# Antibody Fv designs against a Pseudomonas syringae group lipoprotein

Target lipoprotein: MTTQSAPSLPVPFIKGASAKNEVPSNADITLVLPAFTGPTCTQVMLTLISEPEDFNRQINQLVEIMQDKDTVVTVSNLKDGKKIFESSHKAKISGSVDAGNGQWIETPESVTYTFID

Starting Fv: VH: EVQLQQSGAELVRPGASVKLSCTASGFTFTKYAMHWVKQRPEQGLEWIGRINPKYGITRYAPKFQDKATITADTSSNTAYLQLSSLTSEDTAVYYCTREYRYPFLYLDYWGQGTTLTVSS VL: DIQMTQTTSSLSASLGDRVTISCRASQDVKKFLNWYQQKPDGTVKLLIYYSSSLYSGVPSRFSGSGSGTDYSLTISNLEQEDIATYFCQQSEDPPWTFGGGTKLEIK

The predicted pose of the binder on its target:
């Protein structure tokens, strides 16, 4: 077998965002990788990263994949008592899934979310 | 094929400034951060800073905040490192390198290095 | 700043040997630990990222392990082309920092 298609990966999203993709900055953030079909994957690194990208404004969370169900994790928007994302900050979420052999495959990126108070 | 081609060796006098270049090919330049790393004999590798070329956003190690200026030109796919007020401590090999996207933040392609010699 | 320490600055081994290079961080780097190979001509290549993930195209005789503050790079079945200096590097918290390097020679 010379090549094999990567699994078709879903777009991760923030649960509870408004219809305008707004996320409360004063609450925990719930990240979701939807259920998907394809070769078995074991873990996903879900990443919420600022737009534009900045070292200090990201949240990484390694999560075991459910695959036949949504993979859901809730993370704090605080680091050392301070908000990571403030009101008006923008972010996207993506995932890196472990497709076996220690190789990581990227999900599509989400829409841009805006944090609000 | 991803390539980072750095400018040639420089011999400069103390007190001068120098601008080193790194031209990228084989990938979309605006989708990856570009980093600069200093290597002195006996000292190993020191991270200078990075630029997000799409937005021009930079970050520097505190040690280099007043020494280095990193810029990028997206029309020529070139990142630059300018070093000011040169001293013998700036004599080193300087690498540019590409950051793979989050979350893992590793440096997957490196230029060949540019030797800077600061001599009176 | 997170200090990265490679206590072995130089080691010699024979072809076919298995060698292990250690790296210690001054604080937990949460597996955001990468390994690089620098050949004598100055060429630098990424080998391992995220403690144990093998970069594409790197031979499987290279492996990484560790968590917290203690990490290692293992080279099995040593080959002549593995003559190089090996650096660990943390990317958990800026400024990014490198270990001092471990120079590997074939005797």
């Amino acid at each position: 077998m010379t090549t094999q298609s990567a699994p078709s990966l879903p777009v991760p999203f923030i649960k509870g965002a408004s219809a305008k993709n707004e996320v409360p900055s004063n609450a925990d953030i719930t990240l979701v990788l939807p259920a998907f079909t394809g070769p078995t994957c074991t873990q996903v690194m879900l990443t919420l990263i600022s737009e534009p990208e900045d070292f200090n404004r990201q949240i990484n969370q390694l999560v075991e994949i459910m695959q036949d169900k949504d993979t859901v994790v809730t993370v704090s928007n605080l680091k050392d008592g301070k908000k990571i994302f403030e009101s008006s900050h923008k972010a996207k979420i993506s995932g890196s899934v472990d497709a076996g052999n220690g190789q990581w495959i990227e999900t599509p990126e989400s829409v841009t979310y805006t944090f609000i108070d | 094929e991803v390539q980072l081609q750095q400018s040639g060796a420089e011999l400069v006098r103390p007190g001068a400034s120098v601008k080193l270049s790194c031209t990228a090919s084989g990938f979309t330049f605006t989708k990856y951060a570009m980093h600069w790393v200093k290597q002195r004999p006996e000292q190993g590798l020191e991270w200078i800073g990075r630029i997000n070329p799409k937005y021009g956003i930079t970050r520097y190690a505190p040690k280099f905040q007043d020494k280095a200026t990193i810029t990028a030109d997206t029309s020529s796919n070139t990142a630059y490192l300018q070093l000011s007020s040169l001293t013998s401590e700036d004599t080193a090999v300087y690498y540019c390198t590409r950051e793979y996207r989050y979350p893992f933040l590793y440096l997957d392609y490196w230029g060949q290095g540019t030797t800077l010699t600061v001599s009176s | 700043d997170i200090q990265m320490t490679q206590t072995t600055s130089s080691l010699s081994a024979s072809l076919g040997d298995r060698v292990t290079i250690s790296c210690r961080a001054s604080q937990d780097v949460k597996k955001f630990l990468n390994w690089y190979q620098q050949k004598p001509d100055g060429t630098v290549k990424l080998l391992i990222y995220y403690s144990s993930s093998l970069y594409s195209g790197v031979p499987s005789r290279f492996s990484g392990s560790g968590s917290g503050t203690d990490y290692s790079l293992t080279i099995s079945n040593l080959e002549q082309e593995d003559i190089a200096t090996y650096f660990c590097q943390q990317s958990e918290d800026p400024p990014w920092t490198f270990g001092g390097g471990t120079k590997l020679e074939i005797k």

The site is a set of strands carrying M45, T47, I49, S96 and W104, bordered by loops carrying P52, F55, N56 and the acidic E53 and E109. Initially, CDR-H2 meets the loop around F55, CDR-H3 reaches the acids and strands, and the light chain covers M45 and W104.

Binder residues are prefixed H: or L: and numbered sequentially along each chain; target residues have no prefix. Each mutant is compared with the parent, the best design so far. All structures and effects on binding are computed, not measured.

## Mutant 1

Carrying H:F104→V + L:S53→I, the Fv is predicted to bind far more weakly. The parent's H:F104 lies against S96 and W104, and L:S53 hydrogen-bonds to W104. The mutant cannot be placed reliably, so its contacts are unknown.

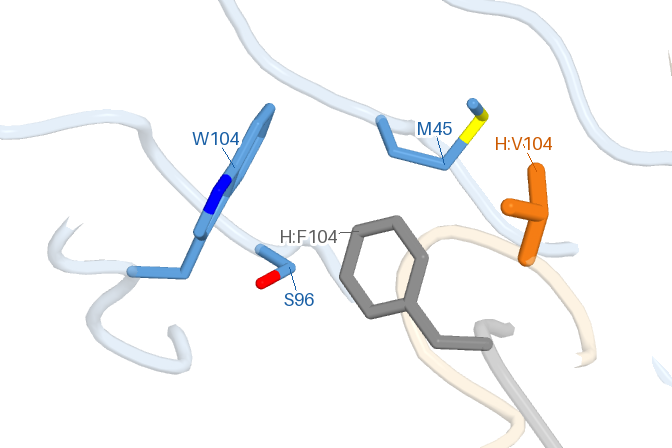
H:F104→V near M45, S96 and W104, with the old side chain gray, the new one orange and target residues blue. Throughout, dashed lines are the polar contacts of just the one model drawn; the discussion ignores those that don't recur across predictions.

## Mutant 2

H:Y102→R + L:Y49→A greatly benefits predicted binding and becomes the parent. H:Y102 touched T47, I49 and E53 and hydrogen-bonded to E109. Arginine forms salt bridges with E53 and E106, plus a backbone hydrogen bond to S96, plausibly suiting this acidic patch better. L:A49 gives up contact with W104, and the pose shifts, moving H:F104 onto T47, I49 and F55.

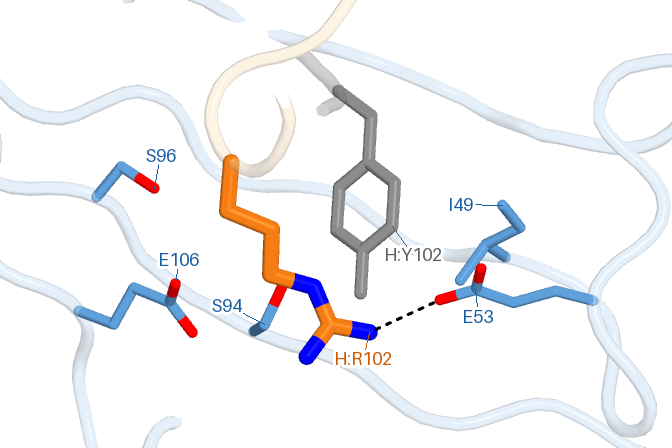
H:Y102→R near I49, E53, S94, S96 and E106, with the old binder overlaid on the new pose.

## Mutant 3

The H:R50→N + H:Y55→P variant is modelled to bind far worse. Asparagine still touches F55 but lacks the arginine's hydrogen bonds to N56 and the F55 backbone, while proline leaves P52. Either change could loosen the hold on this loop.

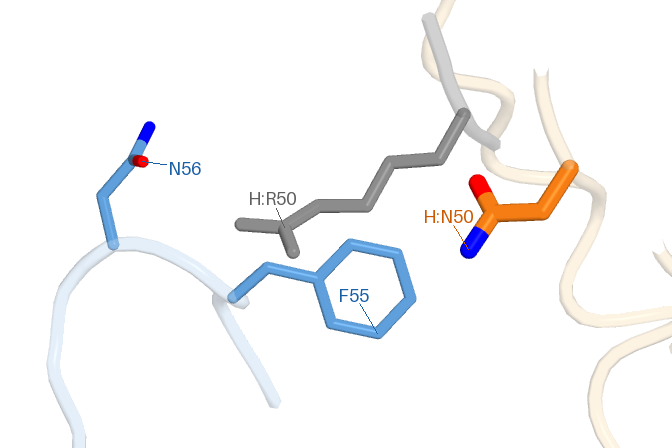
H:R50→N beside F55 and N56.

## Mutant 4

With H:F104→L + L:Y55→R, predicted target engagement falls. Leucine loses the ring's contacts with T47, I49 and F55, and H:R102 loses its links to E53 and S96. L:55 only grazes G102 either way, so disturbance of CDR-H3 seems the likelier cause.

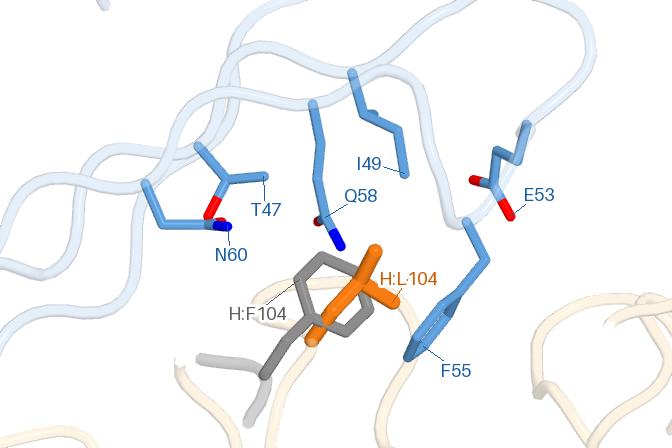
H:F104→L near T47, I49, E53, F55, Q58 and N60.

## Mutant 5

H:E99→M + L:Y50→F seems to hurt modelled binding. Methionine gains contact with F55, and L:F50 keeps M45 but trades W104 for L62. The pose shifts and H:R102 again lets go of E53 and S96, perhaps outweighing the new hydrophobic contacts.

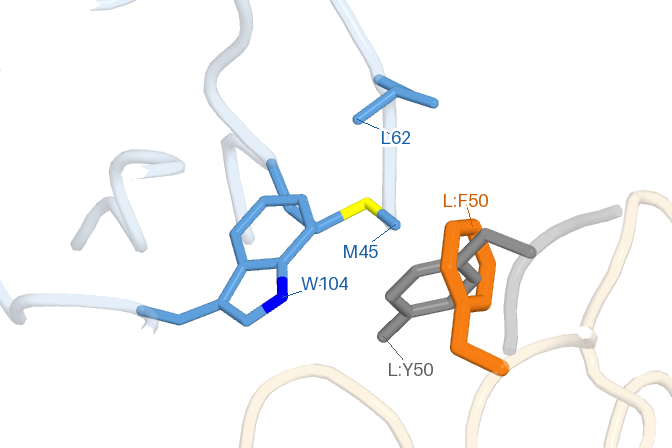
L:Y50→F near M45, L62 and W104.

## Mutant 6

Carrying H:R101→K + H:P103→L, the Fv is expected to be a weaker binder. The salt bridge from H:101 moves from E53 to E106. Proline sat against M45, S96 and W104, whereas leucine lies on I49, F55 and Q58, with a backbone hydrogen bond to N60. Either substitution could drive this rearrangement.

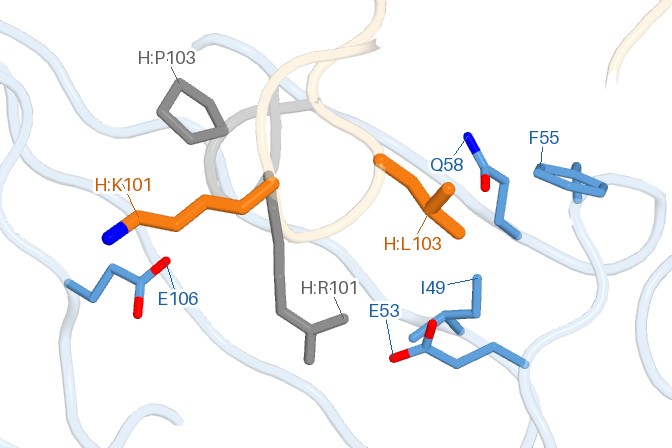
H:P103→L and H:R101→K near I49, E53, F55, Q58 and E106, with the old binder overlaid on the new pose.

## Mutant 7

H:Y55→P + H:Y106→F is of little consequence for predicted binding. Contact with P52 and a faint touch on W104 both disappear. Since H:P55 is tolerated here, H:R50→N probably caused the drop in mutant 3.

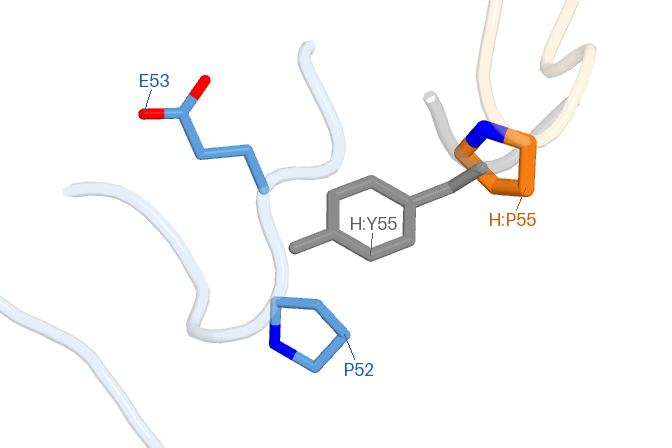
H:Y55→P beside P52 and E53.

## Mutant 8

The H:Y100→R + H:F104→S variant is predicted to bind better and becomes the parent. H:100 loses a marginal W104 contact and finds no steady partner. Serine gives up T47, I49 and F55 and only brushes Q58 and N60, while L:F32 gains L62. These contacts do not clearly explain the improvement.

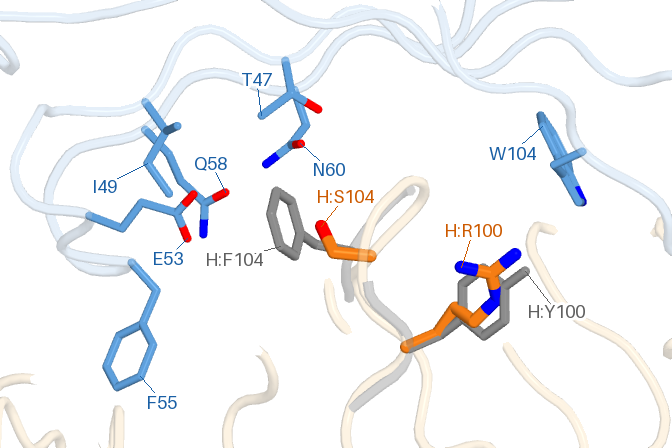
H:F104→S and H:Y100→R near T47, I49, E53, F55, Q58, N60 and W104.

## Mutant 9

With H:R102→D + H:S104→G, modelled engagement is reduced. The parent's arginine pairs with E53, E106 and E109; aspartate loses these salt bridges and puts negative charge beside E106. Glycine forfeits only faint contacts, so charge reversal is the likelier cause.

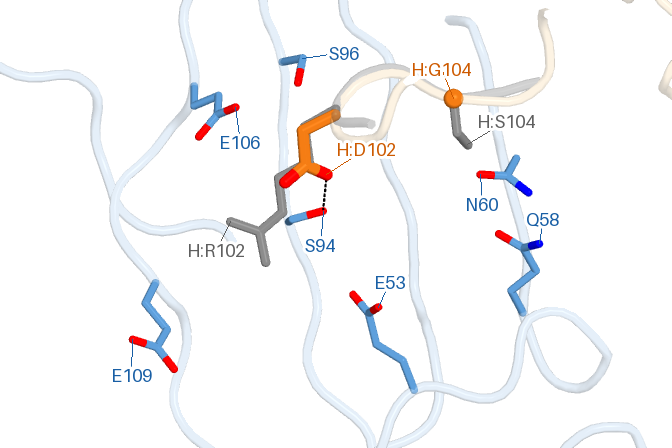
H:R102→D and H:S104→G near E53, Q58, N60, S94, S96, E106 and E109.

## Mutant 10

H:L105→W + H:Y106→L seems not to matter for predicted binding. Tryptophan rests on N60 as leucine did, and H:106 loses its slight touch on W104. New hydrogen bonds from H:S104 to Q58 and N60 may offset losses that include the H:R102 bridge to E53.

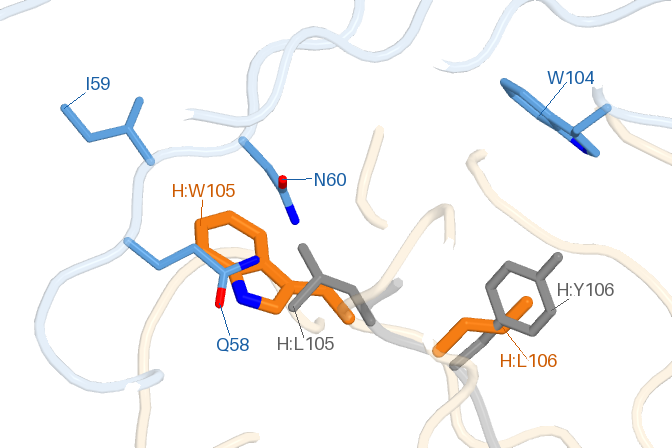
H:L105→W and H:Y106→L near Q58, I59, N60 and W104.

## Mutant 11

Carrying H:R59→M + L:Y50→L, the Fv is expected to bind much like the parent. Methionine stays against N56 without the hydrogen bond, and leucine keeps M45 and W104 but loses L62. Neither lost interaction appears essential.

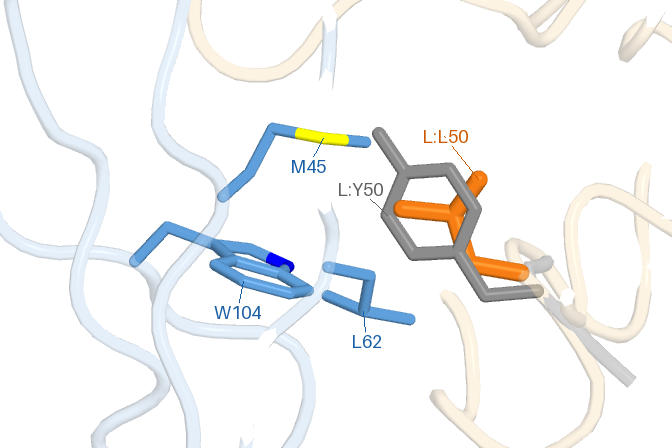
L:Y50→L near M45, L62 and W104.

## Mutant 12

H:R59→L + H:R102→Y harms predicted binding. Leucine touches N56 much as the tolerated methionine did. Tyrosine hydrogen-bonds to E53 and contacts E106 but cannot form salt bridges, again suggesting that positive charge matters at H:102.

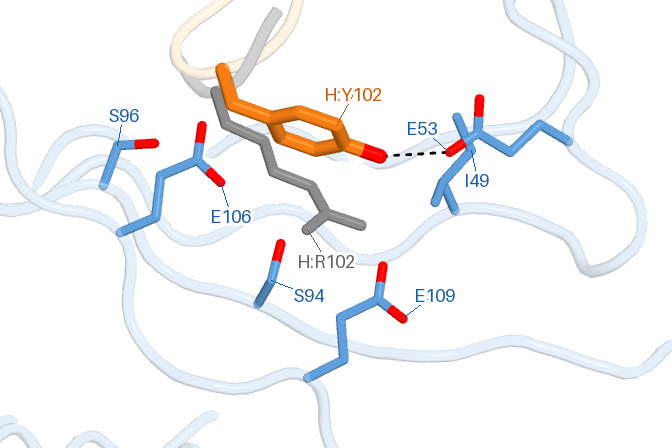
H:R102→Y near I49, E53, S94, S96, E106 and E109.

## Mutant 13

The H:R59→Y + L:F32→W variant is modelled to bind far worse. Tyrosine touches N56 without hydrogen bonding; tryptophan keeps M45 and N60 but loses L62. Links from H:R50 to the F55 backbone and H:R102 to E53 also break. Either bulky ring may be fitting poorly.

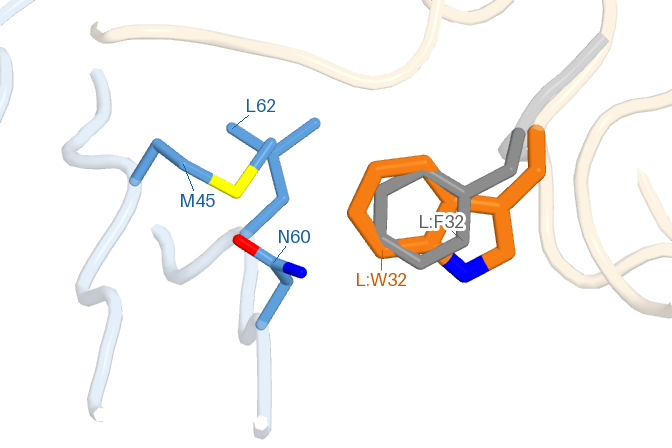
L:F32→W near M45, N60 and L62.

## Mutant 14

With H:T58→M + H:P103→Q, predicted engagement declines. H:58 loses its backbone hydrogen bond to N56. Glutamine leaves M45, S96 and W104 for F55 and Q58, hydrogen-bonding to the latter. The similar move in mutant 6 suggests that this placement of H:103 is unfavorable.

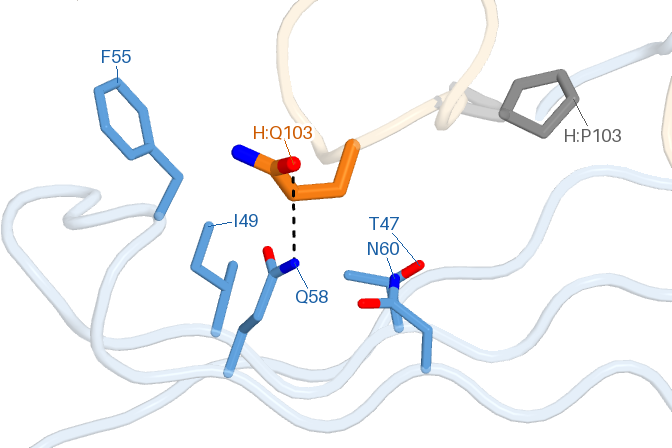
H:P103→Q near T47, I49, F55, Q58 and N60, with the old binder overlaid on the new pose.

## Mutant 15

H:R50→Y + H:Y55→V seems to hurt modelled binding severely. Tyrosine touches F55 and hydrogen-bonds to N56 but loses the bond to the F55 backbone. Valine leaves P52 and only grazes E53. As P52 contact was dispensable in mutant 7, losing the arginine is the likelier cause.

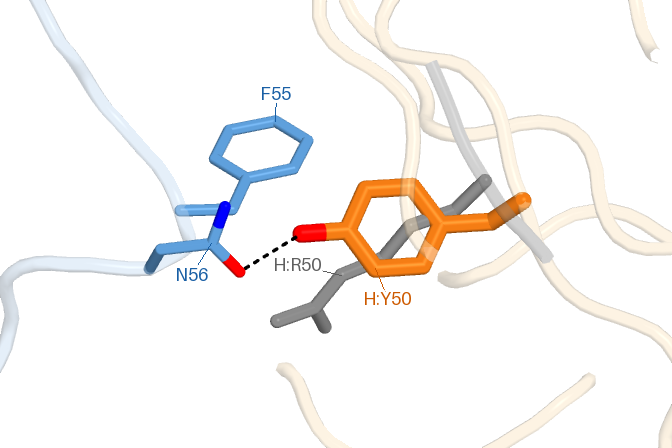
H:R50→Y beside F55 and N56.

## Mutant 16

Carrying H:A33→L + H:E99→N + H:P103→L, the Fv is predicted to bind more strongly and becomes the parent. H:L33 keeps the F55 contact with a larger hydrophobic side chain, and H:N99 removes a negative charge without engaging the target. Unlike in mutant 6, H:L103 stays by S96, also touching S94 and E106. H:I57 and H:R59 join the packing around F55, and H:R100 pairs with E106, although H:R50 loses its bond to the F55 backbone. No single substitution can be credited.

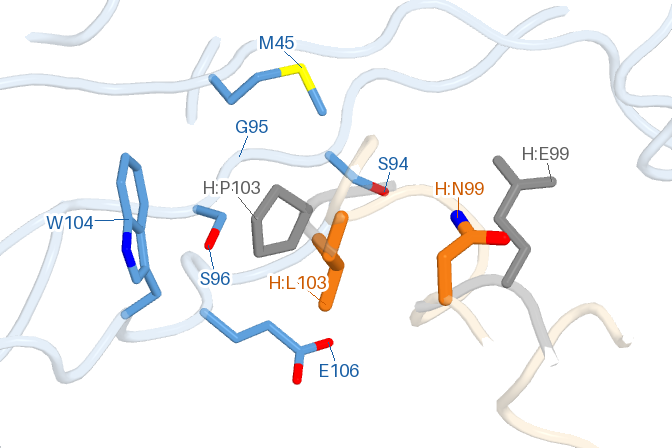
H:P103→L and H:E99→N near M45, S94, G95, S96, W104 and E106.

## The resulting design

Mutant 16 is the best overall, with a confidently modelled interface and far better predicted binding than the start. It combines the substitutions of mutants 2, 8 and 16.

Final Fv: VH: EVQLQQSGAELVRPGASVKLSCTASGFTFTKYLMHWVKQRPEQGLEWIGRINPKYGITRYAPKFQDKATITADTSSNTAYLQLSSLTSEDTAVYYCTRNRRRLSLYLDYWGQGTTLTVSS VL: DIQMTQTTSSLSASLGDRVTISCRASQDVKKFLNWYQQKPDGTVKLLIAYSSSLYSGVPSRFSGSGSGTDYSLTISNLEQEDIATYFCQQSEDPPWTFGGGTKLEIK

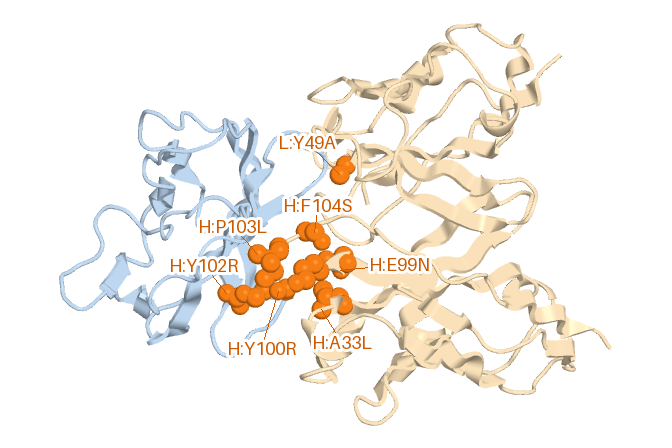
The final complex, with the target pale blue, the binder pale orange and side chains that differ from the start as orange spheres.

## What this target wants

The predictions favor positive charge from CDR-H3 facing E53, E106 and E109. Arginine at H:102 has the best support, with H:R100 and H:R101 adding salt bridges.

They also favor enclosing F55 with H:L33, H:R50, H:N52, H:I57 and H:R59, while H:T58 and H:R59 hydrogen-bond to N56. On the strands, the preferred arrangement has proline or leucine at H:103 near S96, a small serine at H:104, and hydrophobic cover for M45 and L62, supplied by L:F32 and L:Y50. H:55, H:105 and H:106 appear more tolerant.

The predictions argue against acidic or neutral replacements for H:R102, replacing H:R50, turning H:103 toward Q58, and enlarging the L:32 ring alongside tyrosine at H:59. Every substitution was tested with others, so these preferences remain inferences.